Researcher: Which surface of the target, polyribonucleotide nucleotidyltransferase, does this 91-residue minibinder cover?

The target sequence is: MLSLQINPDKIREVIGSGGKVIQKIVADTGAQIDIEDDGKVFIAAVDKEAAYKALKIIKGIVTDPQPGEVYMGKITRLMNFGAFAEILPGKEGLIHISKLDTKRVEKVEDVVAVGDEVLVKVIEIDRQGRINLSRKDAILDKEKETGKDN

The starting binder is: SEEEYRRLLEALGRYLNGTPEERRRILRELRRFDIEALRRARRLLRRVLAGEEGSDDPDERRQKWGIASHPEYKRRAREFLRGVEEEIRRR

The predicted pose of the binder on its target:
Amino acid sequence: MLSLQINPDKIREVIGSGGKVIQKIVADTGAQIDIEDDGKVFIAAVDKEAAYKALKIIKGIVTDPQPGEVYMGKITRLMNFGAFAEILPGKEGLIHISKLDTKRVEKVEDVVAVGDEVLVKVIEIDRQGRINLSRKDAILDKEKETGKDN
Amino acid sequence: SEEEYRRLLEALGRYLNGTPEERRRILRELRRFDIEALRRARRLLRRVLAGEEGSDDPDERRQKWGIASHPEYKRRAREFLRGVEEEIRRR
């Protein structure tokens, strides 16, 4: 049995309209999930792996991304100015074309396709909650770790 | 037509990221789009540049997000809108 505390303001996001979000988690994992009014969440499953899978999904739903954090984003839409990527369940950000690669990119579709999984860094979140992402910064961070110590 | 409108939105995207030569070519090419596509693009761009909430269309919301993502894009979107407006007036 696993448990976690979530912000009570996030309970609605975990349950979803008509219970659809929590019902899908149960269907996808086979876990039993109980949420108390104070935000205490209990997860039970016969299979330990199922319980951890449900925990991961719930953590993703209640997590608010912050500037500087790196995520594995899944490309959801290509546009001429950039690519949109889902970094957490229901949370989409924009990778501007100037932030898509360390080299100049002429066409977004030359670098990524819908469904691709790419590491991206959160640059900023504006007042409207729009998440700006950079694949370029994620690449540069990784290059610093591997290439500059010598 | 719907296909013509999509092509016009693609032209906007190329305009936002284009070289000066490409931007001039795209403005000249506006003459080749049907009037319905031009009017629909005019309406979109006026809403986006005025800061109004877009329609329920996710792609129109994404266009507003894209134009806001870079300082030059707002200016270039205004240039493109003027080109669309001039083409409509010419007809």
């Amino acid at each position: 049995m696993l448990s976690l505390q979530i912000n009570p303001d996030k309970i609605r996001e975990v349950i979803g309209s008509g219970g659809k979000v929590i019902q899908k988690i149960v269907a996808d994992t086979g876990a039993q999930i109980d949420i108390e009014d104070d935000g205490k969440v209990f997860i039970a499953a016969v299979d330990k792996e199922a319980a951890y899978k449900a925990l991961k999904i719930i953590k993703g739903i209640v997590t608010d991304p912050q500037p500087g954090e790196v995520y594995m984003g899944k490309i959801t839409r290509l546009m001429n100015f950039g690519a949109f990527a889902e970094i957490l369940p229901g949370k989409e950000g924009l990778i501007h074309i100037s932030k898509l690669d360390t080299k100049r990119v002429e066409k977004v579709e030359d670098v990524v396709a819908v469904g691709d999984e790419v590491l991206v860094k959160v640059i900023e979140i504006d007042r409207q909650g729009r998440i700006n992402l950079s694949r370029k910064d994620a690449i540069l961070d990784k290059e610093k770790e591997t290439g500059k110590d010598n | 037509s719907e296909e013509e409108y999509r092509r016009l939105l693609e032209a906007l995207g190329r305009y936002l990221n284009g070289t000066p030569e490409e931007r001039r070519r795209i403005l000249r090419e506006l003459r080749r789009f049907d009037i319905e596509a031009l009017r629909r693009a005019r309406r979109l761009l006026r809403r986006v540049l005025a800061g109004e909430e877009g329609s329920d269309d996710p792609d129109e919301r994404r266009q507003k997000w894209g134009i806001a993502s870079h300082p030059e894009y707002k200016r270039r979107a205004r240039e493109f809108l003027r080109g669309v407006e001039e083409e409509i007036r010419r007809r």

Modeller: It covers a patch of strands, including target R77, M79, F84, L94, H96 and R130, and adjoining loops that carry N80, F81, I97 and S98. All structures here, and all judgements of stronger or weaker binding, are computed rather than measured. Each trial mutates the working design, meaning the best one so far.

Researcher: Does the G66A/H70D variant bind more tightly than the starting design?

Modeller: No, predicted binding is far weaker. Binder G66 only grazes target F81 and L94, and binder H70 grazes target H96. The variant cannot be placed reliably, so its contacts are unknown. A glycine so near the target may leave no room for a methyl group, but neither mutation is tested alone.

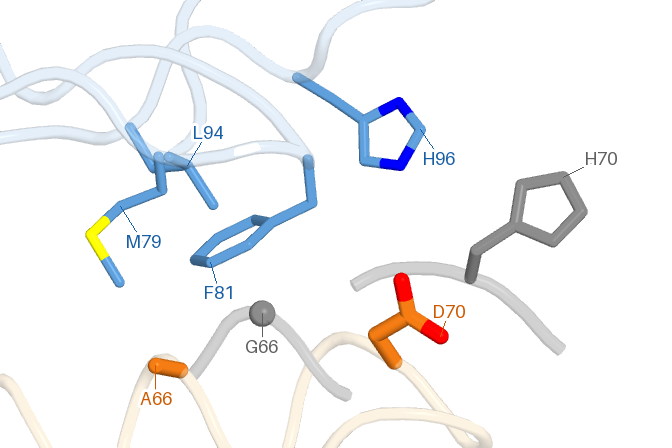
G66A/H70D, with old side chains in gray, new ones in orange, and target M79, F81, L94 and H96 in blue. Only one of the repeated predictions is pictured each time, with dashes for its possible hydrogen bonds; the description keeps to bonds found in a majority of the models.

Researcher: Does E10R/Y73F hold on to the target more tightly?

Modeller: Seemingly not; its modelled grip loosens greatly, leaving no dependable arrangement. Binder E10 makes a backbone hydrogen bond with target N80, while binder Y73 rests against target H96 and hydrogen-bonds to it. Phenylalanine lacks the hydroxyl for that bond, and arginine reverses the charge at position 10; either could matter.

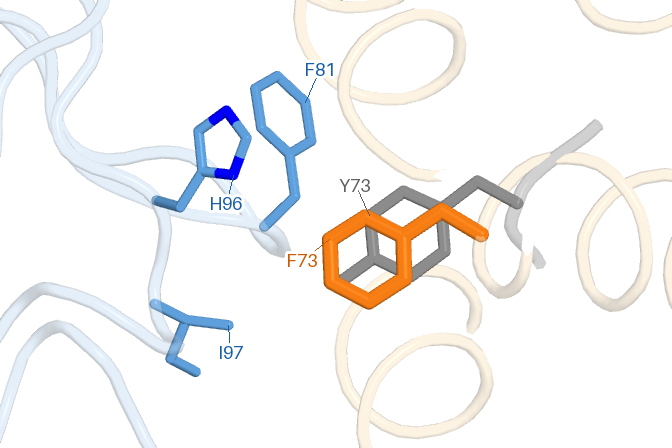
Y73F beside target F81, H96 and I97.

Researcher: After N17A/G66L, does the binder bind more or less avidly?

Modeller: Far less avidly, the prediction says, and its placement is uncertain. Alanine cannot make the hydrogen bond from binder N17 to the backbone of target N80. Leucine may also crowd target F81 and L94, where glycine fits.

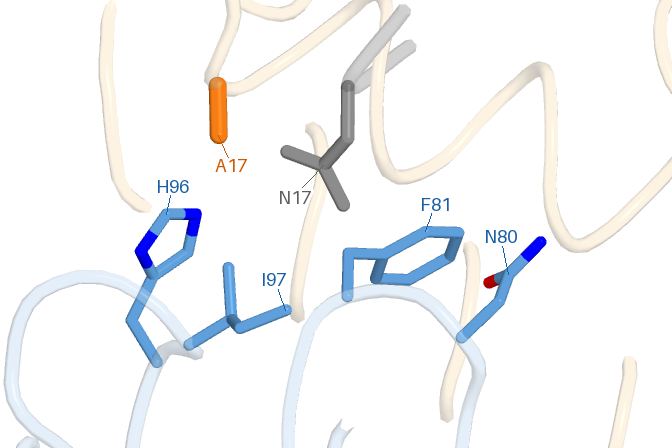
N17A near target N80, F81, H96 and I97.

Researcher: Compared with the working design, has Y73E/R76N improved binding?

Modeller: No, computed binding declines sharply, with no trustworthy complex to inspect. Binder R76 has no lasting target contact, so suspicion falls on replacing the ring against target H96 with a carboxylate. However, asparagine could also destabilize the binder's fifth helix.

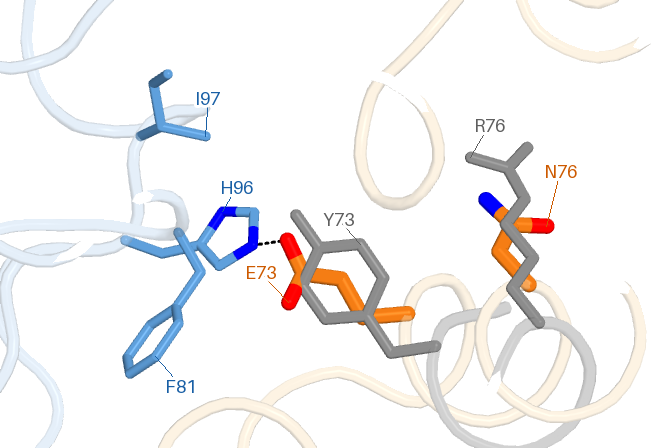
Y73E/R76N with target F81, H96 and I97.

Researcher: What does W65Y/Y73W do to binding?

Modeller: A large predicted decline. Binder W65 lies across target F84, G93, L94, R130 and I131. Tyrosine would cover less of that patch, while tryptophan at binder position 73 may fit poorly against target H96. Both are inferences, since the variant finds no clear position.

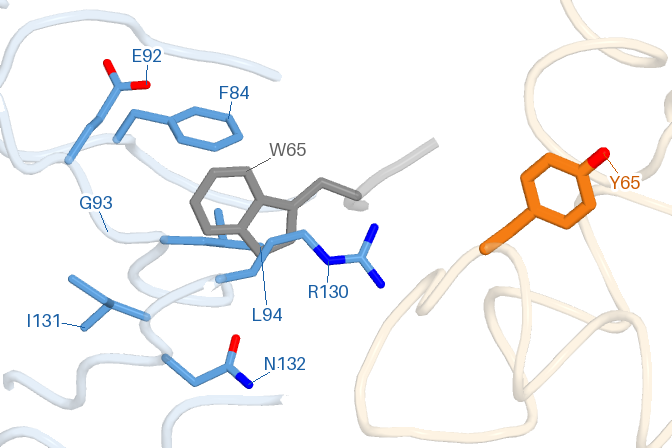
W65Y, overlaid on the earlier design's pose, among target F84, G93, L94, R130 and I131.

Researcher: Does R62W/A68K reduce affinity?

Modeller: Yes, predicted affinity decreases, and the binding geometry is unresolved. Binder R62 lies against target R77, M79 and F84, and its salt bridge with target E92 may offset the like charge of R77. Tryptophan forfeits that bridge. Binder A68 brushes target R130, which might repel a lysine.

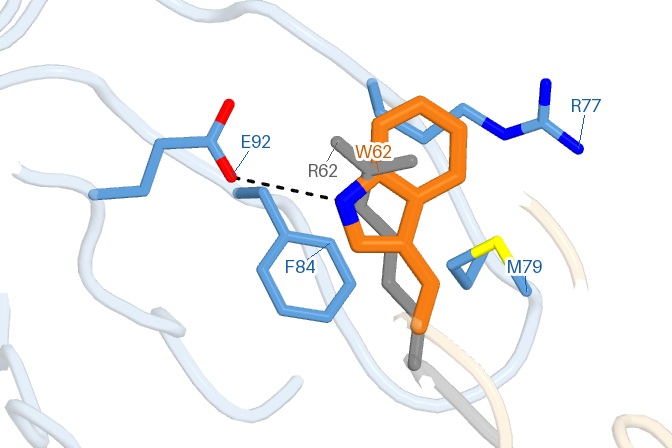
R62W with target R77, M79, F84 and E92.

Researcher: Does E10Q/H70A bind more tightly than the working design?

Modeller: No, binding is expected to be weaker. The mutations remove a charge near target N80 and a ring that skims target H96. With no reliable structure for the variant, the contacts do not settle why it suffers.

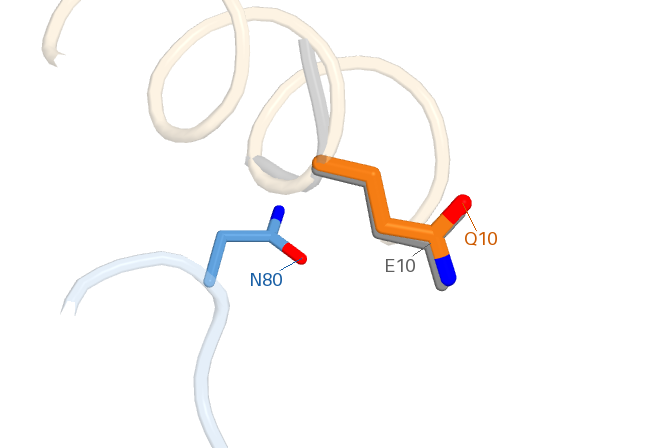
E10Q, overlaid on the earlier design's pose, beside target N80.

Researcher: Does E10L/N17H hold on more tightly?

Modeller: Seemingly not; its predicted grip is much looser, with no settled placement. Both original binder residues take part in hydrogen bonds with target N80. A nonpolar leucine and a bulkier histidine may suit that polar loop residue poorly.

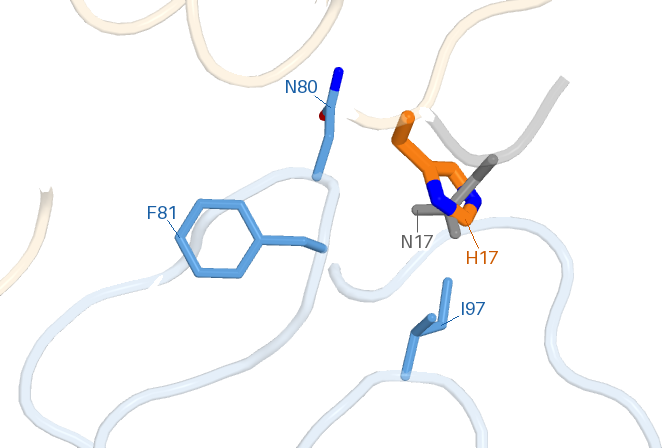
N17H near target N80, F81 and I97.

Researcher: After Q63Y/K74P, is binding more or less avid?

Modeller: Far more avid, by prediction, so this becomes the working design. Binder Q63 lies against target M79; Y63 keeps that contact and adds target F81, plausibly because an aromatic ring suits these hydrophobic neighbours. Binder R14 also gains contact with target N80. Neither lysine nor proline at binder position 74 steadily touches the target, but proline could influence the backbone's shape, so the credit stays with the pair.

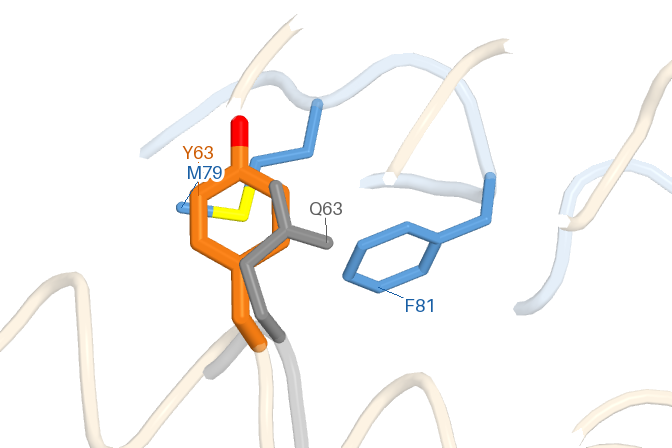
Q63Y beside target M79 and F81.

Researcher: Against the design now carrying Q63Y/K74P, has E10S/S69T improved binding?

Modeller: No, modelled binding falls steeply, and no convincing complex emerges. Binder E10 now only grazes target N80, as binder S69 does target L94 and H96. Such light contacts explain little, although serine's lower helix preference at position 10 or threonine's branching at 69 might contribute.

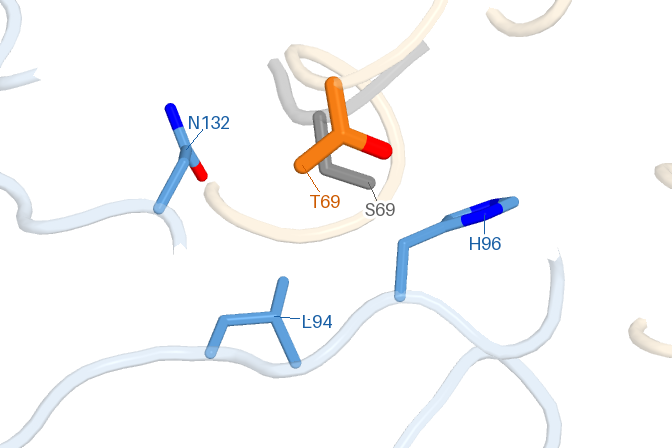
S69T near target L94, H96 and N132.

Researcher: Briefly, what is the consequence of H70D/Y73S?

Modeller: A predicted improvement, and both mutations join the working design. Where binder H70 hardly reaches target H96, D70 sits against it and hydrogen-bonds to target S98, a natural role for a carboxylate. Binder S73 gives up tyrosine's packing against target F81 and H96 but keeps a hydrogen bond to H96.

Elsewhere, binder L9 gains a backbone hydrogen bond with target N80, and binder N17 settles against target I97 and S98. Binder R14 loses its contact with target N80, and binder D59 loses its salt bridge to target R77 and its contact with M79. H70D fares badly alongside G66A in the starting design, so its value may depend on its company.

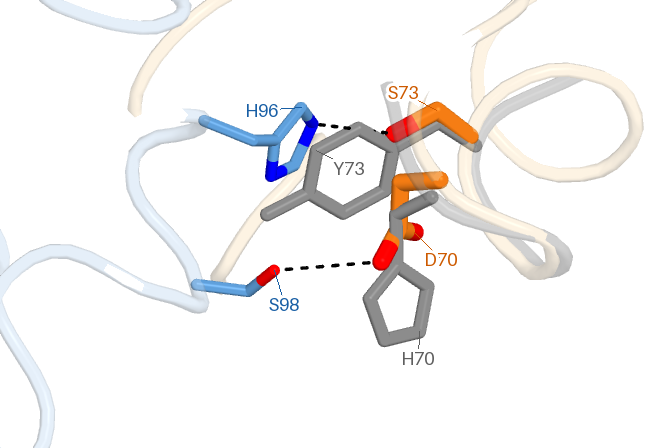
H70D/Y73S with target H96 and S98, the old binder overlaid on the new pose.

Researcher: Does adding L16V/R62L reduce affinity?

Modeller: Yes, computed affinity drops greatly. Binder L16 brushes target F81, whereas V16 has no steady contact. L62 still touches target M79 and F84 but no longer R77, shedding packing along with the like-charge pairing. Binder Y63 also loses its packing against target M79 and N80, and binder N17 against target S98. Any relief from repulsion is apparently outweighed.

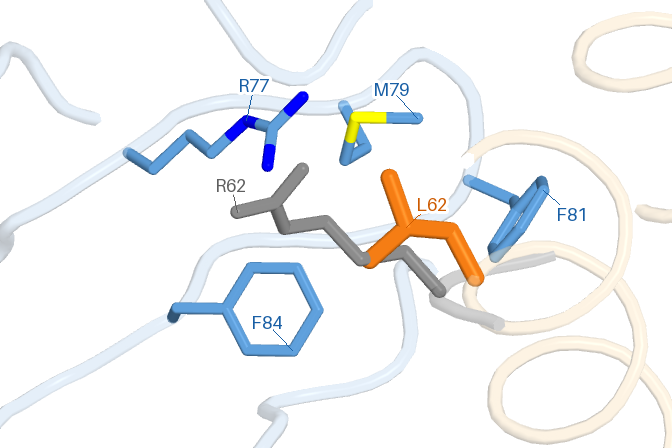
R62L with target R77, M79, F81 and F84.

Researcher: Does T19D/G66W bind more tightly than the working design?

Modeller: No, predicted binding is far weaker, with no credible placement. Binder T19 skims target R104, whose charge might be expected to welcome aspartate. The likelier culprit is tryptophan, crammed in where binder G66 approaches target F81, L94 and H96, though the pairing prevents certainty.

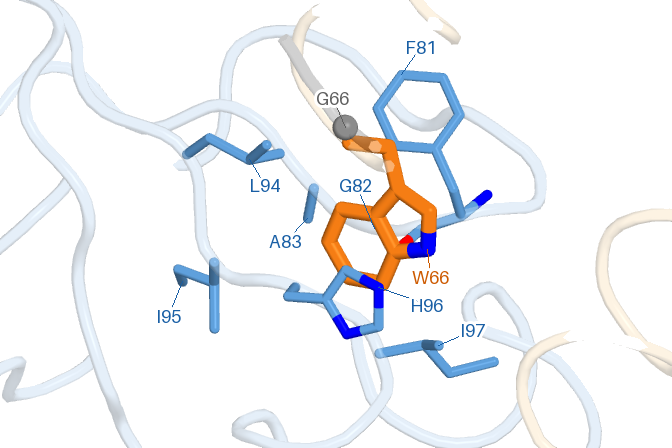
G66W, overlaid on the earlier design's pose, among target F81, L94, H96 and their neighbours.

Researcher: Does G13S/P74K hold the target more tightly?

Modeller: Seemingly not; its modelled grip loosens severely and its position becomes uncertain. Binder G13 lightly touches target N80 and I97, where serine might be cramped. Restoring K74 could instead undo an indirect benefit of proline, but this trial cannot separate the two.

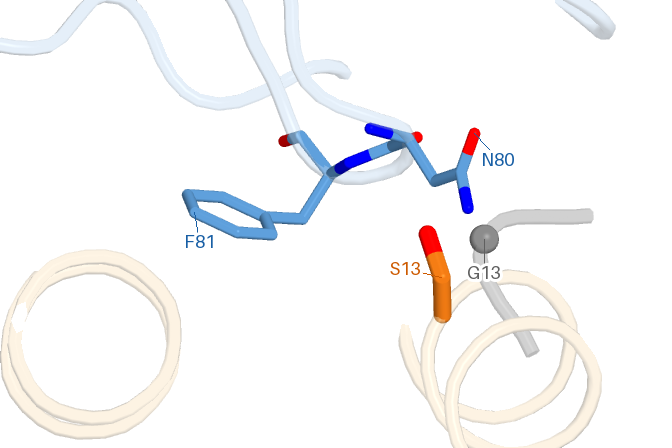
G13S beside target N80 and F81.

Researcher: After R62F/Y63L, does it bind more or less avidly?

Modeller: Much less avidly, in the prediction, and without a well-defined complex. Binder Y63 lies against target M79, N80 and F81 and hydrogen-bonds to N80; leucine has neither its ring nor its hydroxyl. Phenylalanine may be too rigid to follow binder R62 across target R77, M79 and F84.

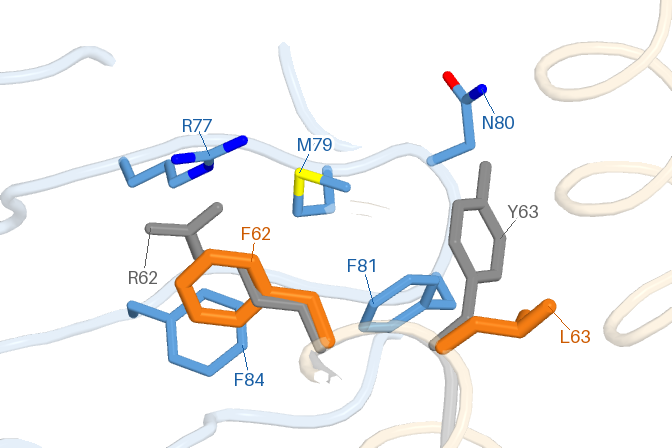
R62F/Y63L with target R77, M79, N80, F81 and F84.

Researcher: Which design comes out best overall?

Modeller: The one carrying Q63Y/H70D/Y73S/K74P, which is predicted to bind far better than the start, with a confidently modelled interface.

Its sequence is: SEEEYRRLLEALGRYLNGTPEERRRILRELRRFDIEALRRARRLLRRVLAGEEGSDDPDERRYKWGIASDPESPRRAREFLRGVEEEIRRR

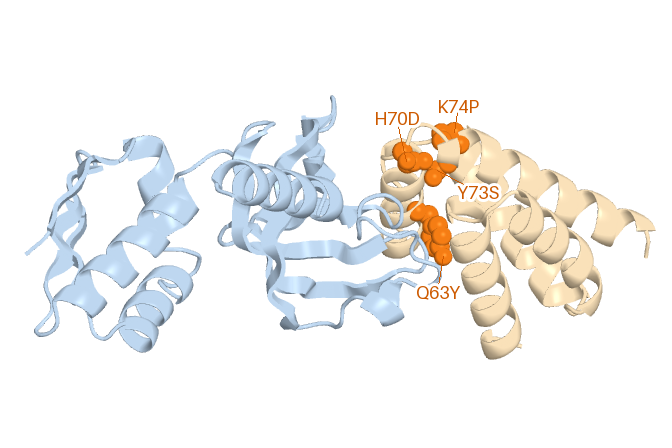
The final complex, with the target pale blue, the binder pale orange, and side chains that differ from the start as orange spheres.

Researcher: What does this target want from a binder?

Modeller: The predictions favor large side chains on the binder's fourth helix covering the target's hydrophobic patch. Binder R62 spans target R77, M79 and F84. Binder Y63 offers a ring to target M79 and F81 and a hydrogen bond to N80. Binder W65 covers target F84, G93, L94 and R130 and hydrogen-bonds to N132.

Beside that patch, they favor short polar groups, with binder D70 and S73 hydrogen-bonding to target S98 and H96 respectively. Binder N17 lies against target I97 and S98 and makes backbone-mediated hydrogen bonds with R104 and V105. Further contacts join binder L9 to target N80, binder R14 to target E106, binder E22 to target R104, and binder E53 to target Q128. Binder P74 may help indirectly.

They disfavor enlarging binder G66, making R62 hydrophobic, or replacing E10 or N17, since every variant doing so fares worse. Because the mutations all come in pairs, these cautions rest on recurring patterns rather than isolated effects.